Researcher: The target is an acyl carrier protein from Mycobacteriales: MNDLQGAEDRVRGALNTALAGKVDLSGLGASDNLFDAGMTSHQTVQVMLALEDEFDVEFPDDRLNKATFSSIGSMVEALKDLA

The starting nanobody, numbered sequentially along its chain, is: QVQLQESGGGLVQAGGSLRLSCAASERKSGPRMVGWFRQGPGKEREFAAAIVLSFGVTYYADSVKGRFTISRDNDKNTVYLQMNSLKPDDTAVYYCAAPRRLSRNFYPNERGYDYWGQGTQVTVSS

Computed backbone of the complex, before any changes:
């Protein structure tokens, strides 16, 4: 994965799929905190799995923390390091 | 390839407690999640509890919520099921299980689990 703009779009797509519209992503910037926007820890597991499917990667254990999944930007950064 | 072994089953009076253990033999890496299932006399096997190990996120069947607690040790090689306020209806063979690949359909579907222990009997007398 070499395109940061494309990666953000793919992350947003995966989030919409995993969250099934339960969290309103419209109006959220890449640095906005998703847990503040209502994403739960159970939903975080679904987001993790959706991202692994979308990017065909498996997150290492040291990335499986709330900081990684706290924003769209932090997810893009974590995925960029894996690609 | 992954071997799972349950322990801690036994006979206990209603209202009592037991703690089950699920030990995973190491392969390249430990499982990403462990679930507990149970099969009572004359019943289909049903989901009881699960934990996604990296986040410690837990899932419970409604029938055990508030009474059972699933947890892990620090090295993630052992998962525990603490069973409190036991009832005769909790009598079952308890199995721990792990998927080969974690998928979004793991809960409460036993078909998402590939590796199974041999089971440990829990009997709750009235």
């Amino acid at each position: 994965m070499n395109d940061l703009q494309g990666a953000e779009d793919r992350v947003r797509g995966a989030l919409n799929t995993a969250l099934a519209g339960k969290v309103d992503l419209s109006g959220l910037g890449a640095s906005d905190n998703l847990f503040d926007a209502g994403m739960t820890s159970h939903q975080t597991v679904q987001v993790m799995l959706a991202l692994e499917d979308e990017f065909d990667v498996e997150f290492p254990d040291d990335r499986l923390n709330k900081a990684t999944f706290s924003s769209i930007g932090s997810m893009v950064e974590a995925l960029k390091d894996l690609a | 390839q992954v071997q799972l072994q349950e322990s801690g089953g036994g006979l206990v009076q209603a209202g009592g407690s037991l703690r089950l253990s699920c030990a995973a033999s190491e392969r390249k890496s430990g499982p990403r999640m462990v679930g507990w299932f149970r099969q009572g006399p004359g019943k289909e096997r049903e989901f009881a509890a699960a934990i996604v190990l990296s986040f410690g996120v837990t899932y419970y069947a409604d029938s055990v919520k508030g009474r059972f607690t699933i947890s892990r040790d620090n090295d993630k090689n052992t998962v525990y099921l603490q069973m409190n306020s036991l009832k005769p209806d909790d009598t079952a063979v308890y199995y721990c299980a792990a998927p080969r690949r974690l998928s979004r359909n793991f809960y409460p579907n036993e078909r998402g689990y590939d590796y199974w222990g041999q089971g440990t009997q829990v009997t709750v007398s009235s």

Modeller: All structures and binding effects here are computational predictions; none comes from a laboratory measurement.

Researcher: Does the R104P variant show enhanced affinity over the starting design, our first parent?

Modeller: No, predicted affinity is comparable. The binder's Arg104, in CDR3, rests against the target's Leu49, while proline only grazes Gln46 and Leu49. Arginine's length and charge seem dispensable here, but the parent stays.

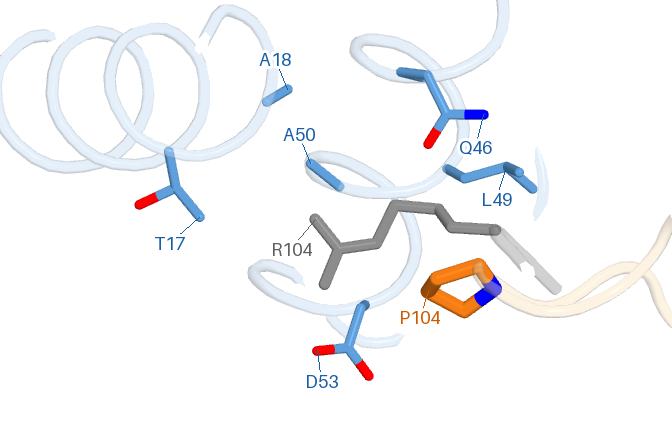
R104P near the target's Gln46 and Leu49, with the old side chain gray, the new one orange and target residues blue. Here and below, any dashes link polar atoms that lie close in one sampled model; only those that persist from model to model count as bonds in the text.

Researcher: Does S103T bind more tightly or more loosely than the parent?

Modeller: More tightly, by prediction, so it becomes the parent. Serine and threonine both just brush the target's Leu49, leaving the gain unexplained by contacts. Threonine's branched side chain may help steady CDR3.

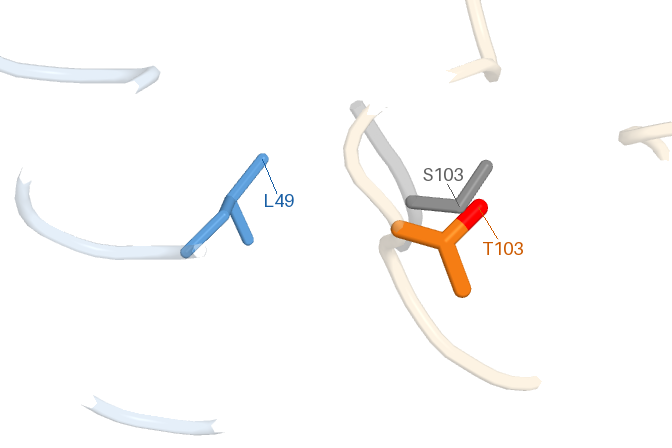
S103T beside the target's Leu49.

Researcher: Is the variant with F55W, Y59E and R104Q a stronger binder?

Modeller: No, it is predicted to be far weaker. In the parent's CDR2, Phe55 nestles among the target's Thr44, Leu64, Asn65 and Phe69, and Tyr59 leans on the target's His42. Arg104 meets the target's Leu49 and Ala50. The variant has no reliable placement, so crowding by tryptophan is only one possible cause.

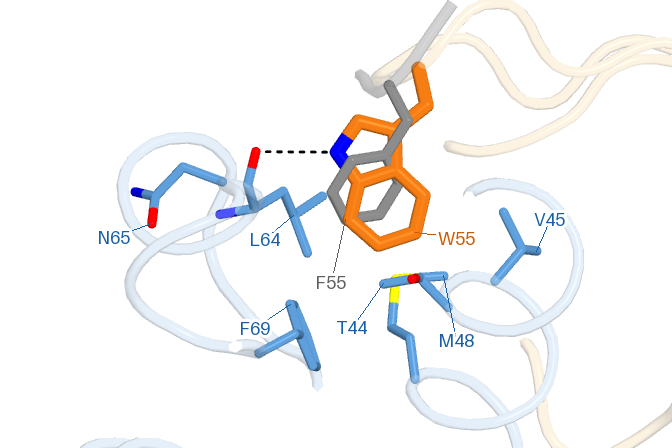
F55W with the target's Thr44, Leu64, Asn65 and Phe69.

Researcher: Does L102Y enhance affinity?

Modeller: No, modelled affinity is diminished. Leu102 in CDR3 makes a hydrophobic contact with the target's Leu49, whereas tyrosine lies against the target's acidic Glu52, Asp53 and Glu58. The binder's Arg104 gains a salt bridge to Asp53, which apparently cannot make up for the lost nonpolar pairing.

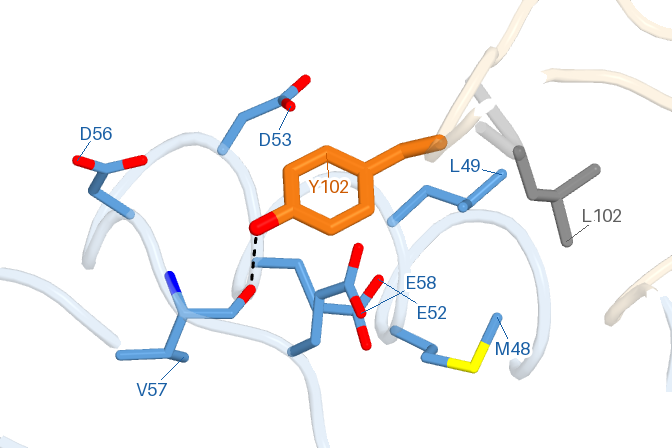
L102Y with the target's Leu49, Glu52, Asp53 and Glu58.

Researcher: Do R32D, Y59R and R104K together tighten or loosen binding?

Modeller: They loosen it greatly in the prediction. The parent's Arg32, in CDR1, forms salt bridges with the target's Glu52 and Glu58, which would probably repel aspartate. But the residues touching the target's His42 and Leu49 change too, and no dependable arrangement emerges to separate their effects.

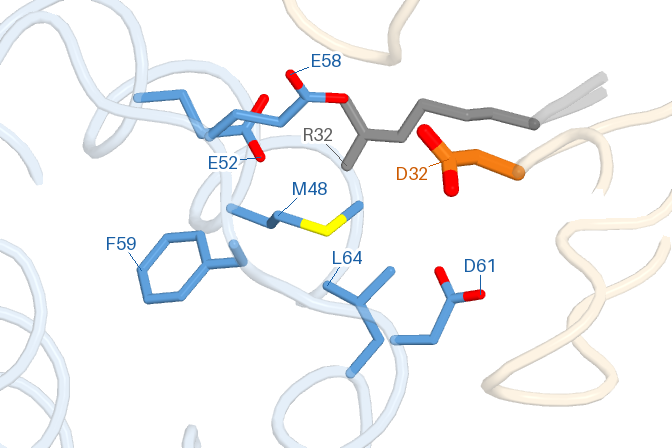
R32D near the target's Glu52 and Glu58.

Researcher: Is the V52N, Y59H and R104E variant stronger than the parent?

Modeller: No, it is expected to be much weaker. The binder's Val52, in CDR2, normally touches the target's Val45. Asparagine makes that spot polar, histidine shrinks the ring facing the target's His42, and glutamate adds negative charge near the target's Asp53. Any could contribute, since the variant's position is uncertain.

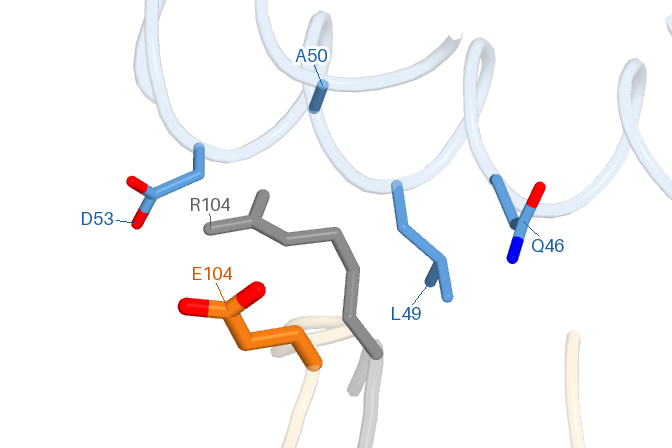
R104E with the target's Gln46, Leu49, Ala50 and Asp53.

Researcher: Does combining V57L, T103S and F106S enhance affinity?

Modeller: No, predicted affinity falls steeply. The parent's Val57, in CDR2, fits against the target's Ser41, His42 and Val45, and its Phe106, in CDR3, covers the target's Val45 and Leu49. This variant enlarges the first, removes the second's ring and undoes the helpful threonine. With no trustworthy model of the complex, the blame cannot be divided.

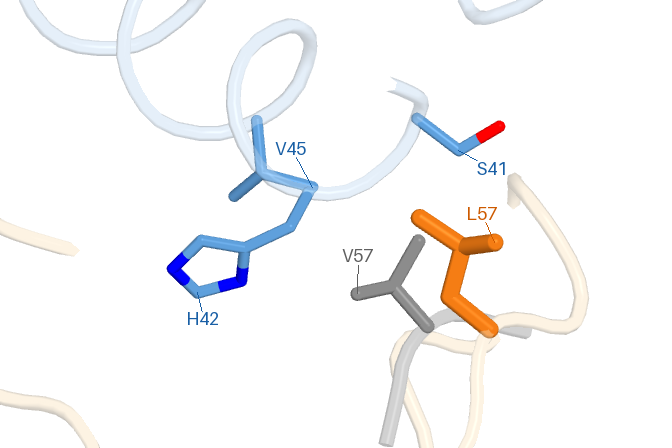
V57L with the target's Ser41, His42 and Val45.

Researcher: Does L102F bind more tightly or more loosely?

Modeller: More loosely, as computed. Phenylalanine keeps leucine's contact with the target's Leu49 and also reaches its Val45 and Met48, while the binder's Arg104 again pairs with the target's Asp53. Those additions do not explain a loss. Since tyrosine also fares worse, leucine's shape may suit this spot better than a flat ring.

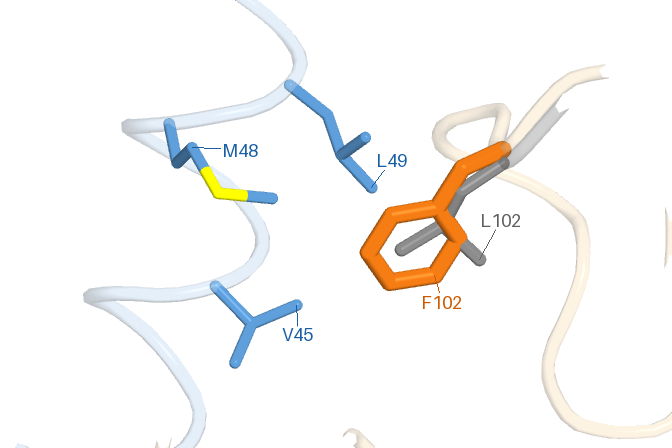
L102F with the target's Val45, Met48 and Leu49.

Researcher: Is the R32K, T58R and R104V variant a stronger binder?

Modeller: No, far weaker by prediction. Lys32 keeps the salt bridge to the target's Glu58, touches its Leu64 and hydrogen-bonds to its Phe59 backbone, but loses Glu52. In CDR2, Arg58 preserves threonine's backbone hydrogen bond to the target's His42. Val104 retains the target's Leu49 but not Ala50. Losing Glu52 may matter, though it is not isolated here.

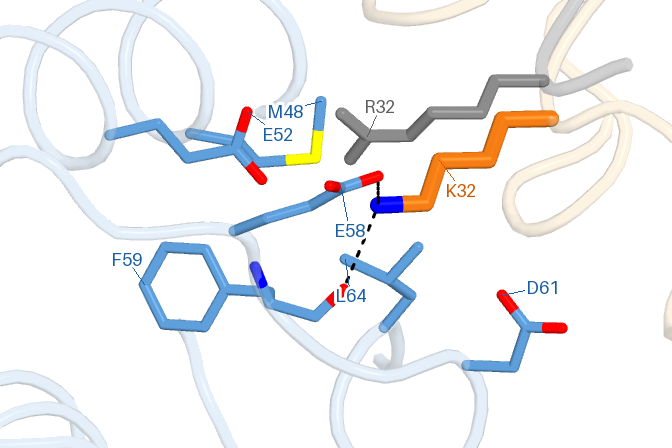
R32K with the target's Glu52, Glu58, Phe59 and Leu64.

Researcher: Does R104Y show enhanced affinity?

Modeller: No, it is diminished in the model. Arginine lies along the target's Leu49 and Ala50, while tyrosine finds no lasting contact. Its rigid ring may fit poorly against this helix.

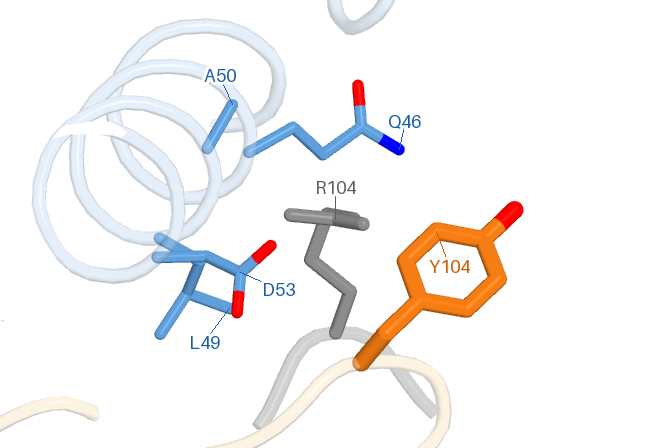
R104Y near the target's Leu49 and Ala50.

Researcher: And does R104W bind more tightly or more loosely?

Modeller: It is predicted to bind more loosely. Tryptophan keeps the target's Leu49 and Ala50 and adds Gln46, and the binder's Arg32 gains the target's Met48. The contacts leave the loss unexplained, but alongside tyrosine it suggests that bulky aromatics are unwelcome here.

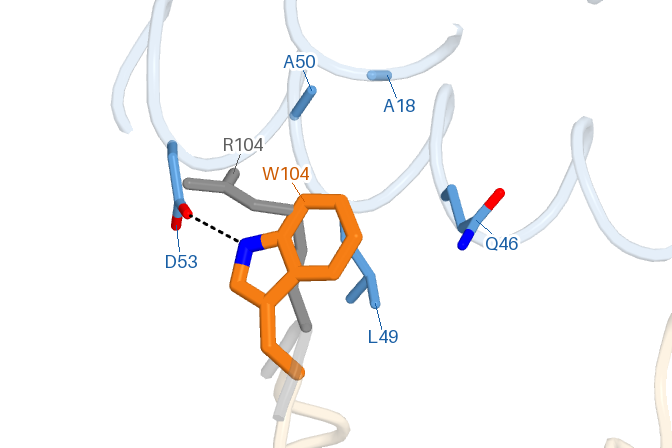
R104W with the target's Gln46, Leu49 and Ala50.

Researcher: Is F55Y stronger than the parent?

Modeller: No, its computed binding is much weaker. Tyrosine still meets the target's Thr44, Leu64 and Asn65, but loses Phe69. The only chemical difference is a hydroxyl, which probably crowds this partly hydrophobic site or is buried without a good hydrogen-bond partner.

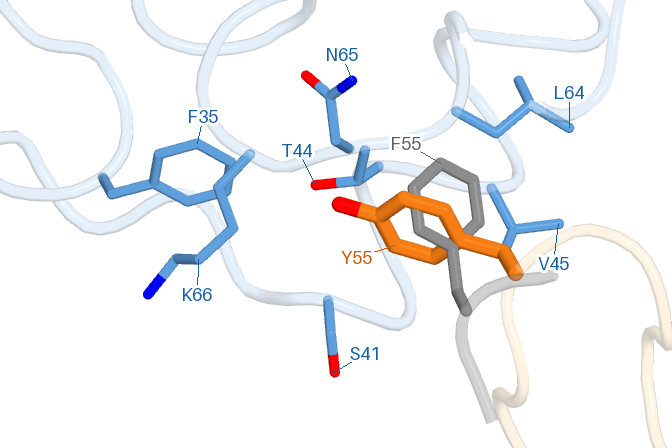
F55Y with the target's Thr44, Leu64 and Asn65.

Researcher: Does F55Y combined with V52D and Y59S enhance affinity?

Modeller: No, expected affinity is greatly diminished. Besides the tyrosine that is costly alone, a charge replaces the valine facing the target's Val45, and serine removes the ring beside the target's His42. The binder cannot be placed with confidence, so what those two add is unclear.

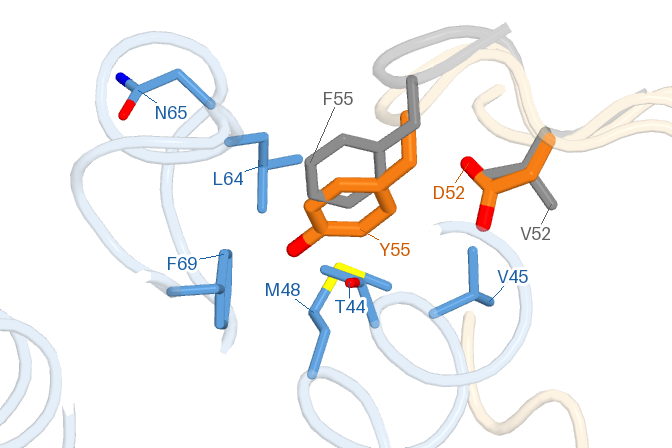
F55Y and V52D, laid onto the parent's pose, near the target's Val45, Leu64 and Phe69.

Researcher: Do S54D, R104Y and F106L make binding tighter or looser?

Modeller: Far looser, according to the prediction. The parent's Ser54, in CDR2, touches the target's Leu64, an unpromising neighbour for aspartate. Tyr104 is already unfavorable alone, and Leu106 offers less surface for the target's Val45 and Leu49. These remain suspicions, because no convincing binding arrangement appears.

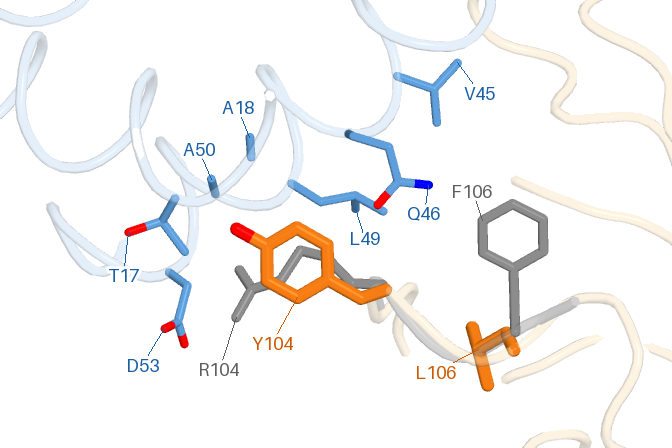
R104Y and F106L with the target's Val45, Leu49 and Ala50.

Researcher: Is the S54A, F55L and Y107S variant a stronger binder?

Modeller: Yes, it is predicted to be stronger, and it becomes the parent. Ala54 keeps serine's contact with the target's Leu64, without the hydroxyl. Leu55 retains the target's Leu64, Asn65 and Phe69 and trades Thr44 for Val45. Position 107 in CDR3 makes no persistent contact before or after. The binder's Arg104 gains the salt bridge to the target's Asp53, while its Phe106 leaves the target's Leu49. Compact nonpolar side chains may suit the Leu64 patch, but no single mutation can take the credit.

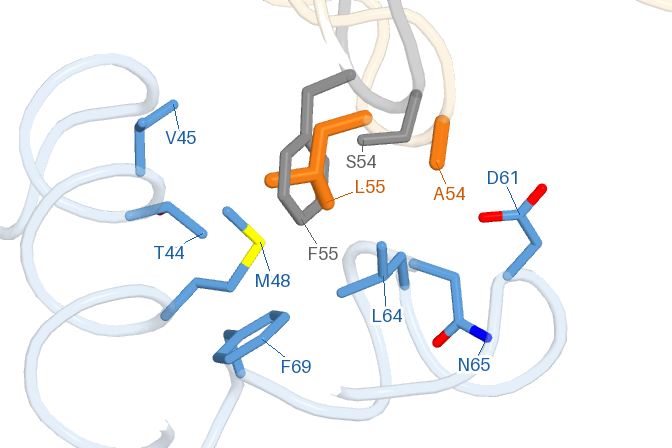
F55L and S54A with the target's Val45, Leu64, Asn65 and Phe69.

Researcher: Do R32K, A54E and R104Y enhance affinity over this parent?

Modeller: No, modelled affinity drops sharply. Lys32 swaps salt bridges with the target's Glu52 and Glu58 for one with Asp61, still touching Glu58 and bonding to the Phe59 backbone. Glu54 stays against the target's Leu64 but brings its own negative charge close to Asp61. Tyr104 keeps the target's Leu49 and bonds to the Ala50 backbone, yet forfeits the Asp53 salt bridge. Hydrophobic contacts shift too, with the binder's Val52 and Leu55 leaving the target's Val45 and Leu102 moving from Leu49 to Met48. Poorer charge matching plausibly contributes.

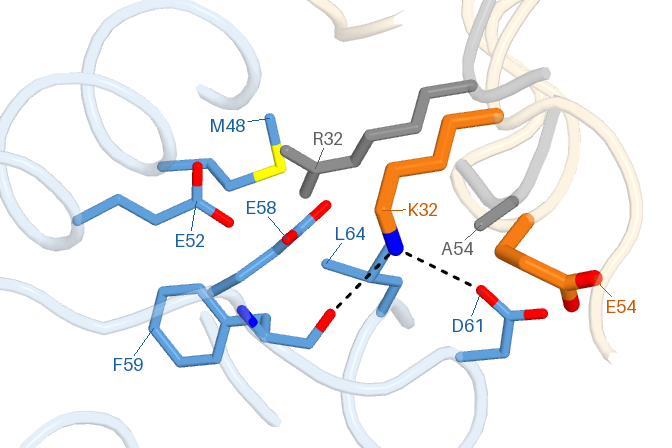
R32K and A54E with the target's Glu52, Glu58, Asp61 and Leu64.

Researcher: Does R32I bind more tightly or more loosely?

Modeller: Much more loosely, as predicted. Isoleucine cannot form arginine's salt bridges with the target's Glu52 and Glu58 and holds no contact of its own. The binder's Leu55 also slips off the target's Val45. As a lone mutation, this is the clearest sign that the acidic patch needs a long, positive partner.

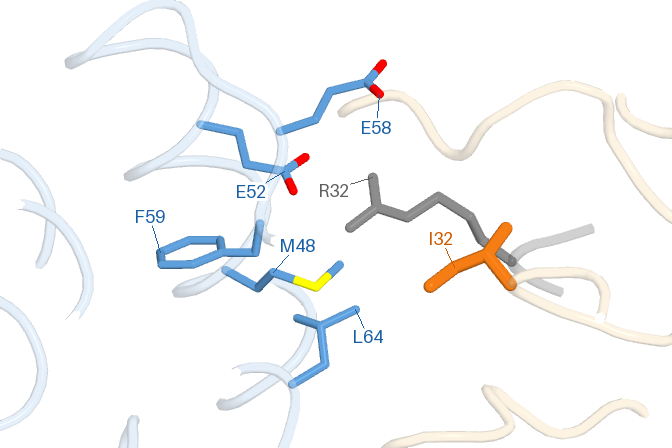
R32I near the target's Glu52 and Glu58.

Researcher: Is V57T a stronger binder?

Modeller: No, it is computed to be equivalent, so the parent stays. Threonine has much the same shape as valine, keeps the target's Ser41, His42 and Val45, and adds a hydrogen bond to Ser41. That bond may merely repay the cost of taking the hydroxyl out of water.

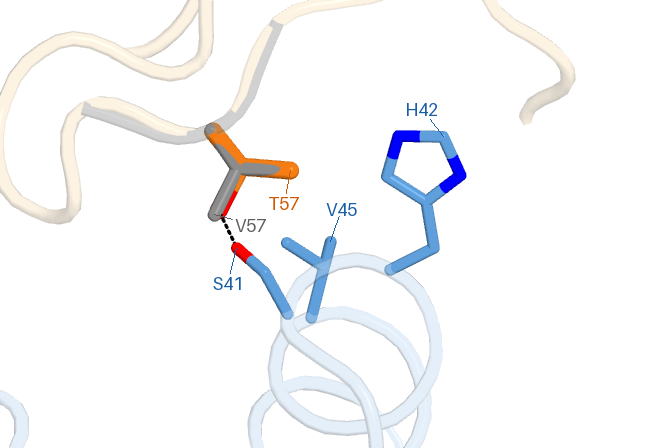
V57T with the target's Ser41, His42 and Val45.

Researcher: Does the K28T, M33A and R104P variant show enhanced affinity?

Modeller: Yes, predicted affinity is enhanced, and all three mutations are kept. Positions 28 and 33, in CDR1, have no stable target contact in either form, so any effect is probably indirect. Pro104 gives up the salt bridge to the target's Asp53, keeps Leu49 and gains a backbone hydrogen bond with Gln46. The binder's Leu55 loses the target's Val45. Proline may help shape the loop, but alone it was neutral in the starting design, so the gain belongs to the combination.

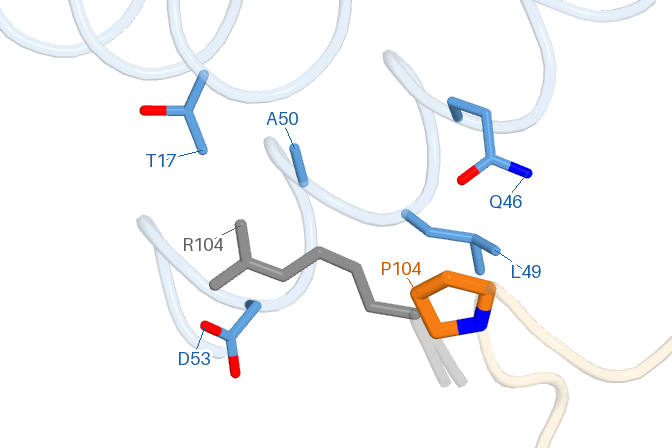
R104P with the target's Gln46, Leu49 and Asp53.

Researcher: Which design is best overall?

Modeller: That last variant, carrying K28T, M33A, S54A, F55L, S103T, R104P and Y107S. It is predicted to bind far better than the start, with a confidently modelled interface.

Its sequence is: QVQLQESGGGLVQAGGSLRLSCAASERTSGPRAVGWFRQGPGKEREFAAAIVLALGVTYYADSVKGRFTISRDNDKNTVYLQMNSLKPDDTAVYYCAAPRRLTPNFSPNERGYDYWGQGTQVTVSS

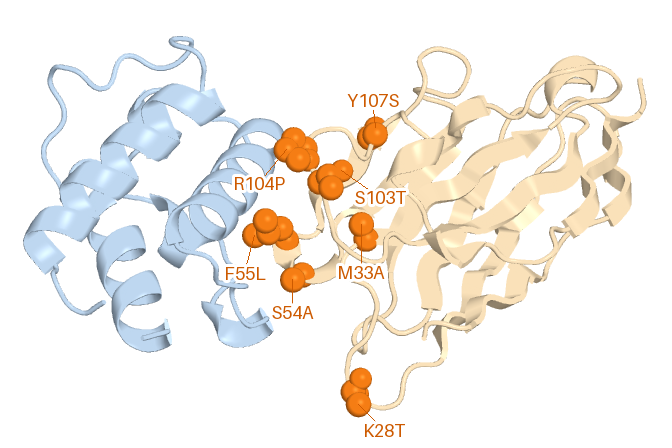
The final complex, with the target pale blue, the binder pale orange and side chains that differ from the start as orange spheres.

Researcher: What does this target want from a binder?

Modeller: The predictions favor arginine at binder position 32, facing the target's acidic patch and pairing with Glu52 in the final design. Isoleucine there is very costly, and lysine and aspartate appear only in much poorer combinations.

In CDR2, they favor compact nonpolar residues, with Ala54 and Leu55 against the target's Leu64 and Val52 against its Val45. Position 57 accepts valine or threonine. The binder's Thr58 backbone and Tyr59 ring engage the target's His42, though neither position is changed in isolation.

In CDR3, they favor Leu102 against the target's Leu49, threonine at 103, and proline or arginine at 104. They argue against tyrosine at 55, aromatic rings at 102 and 104, and, less certainly, negative charge near the target's acidic residues. Extra contacts alone are a poor guide, since the Asp53 salt bridge appears in both better and worse variants and the best design does without it.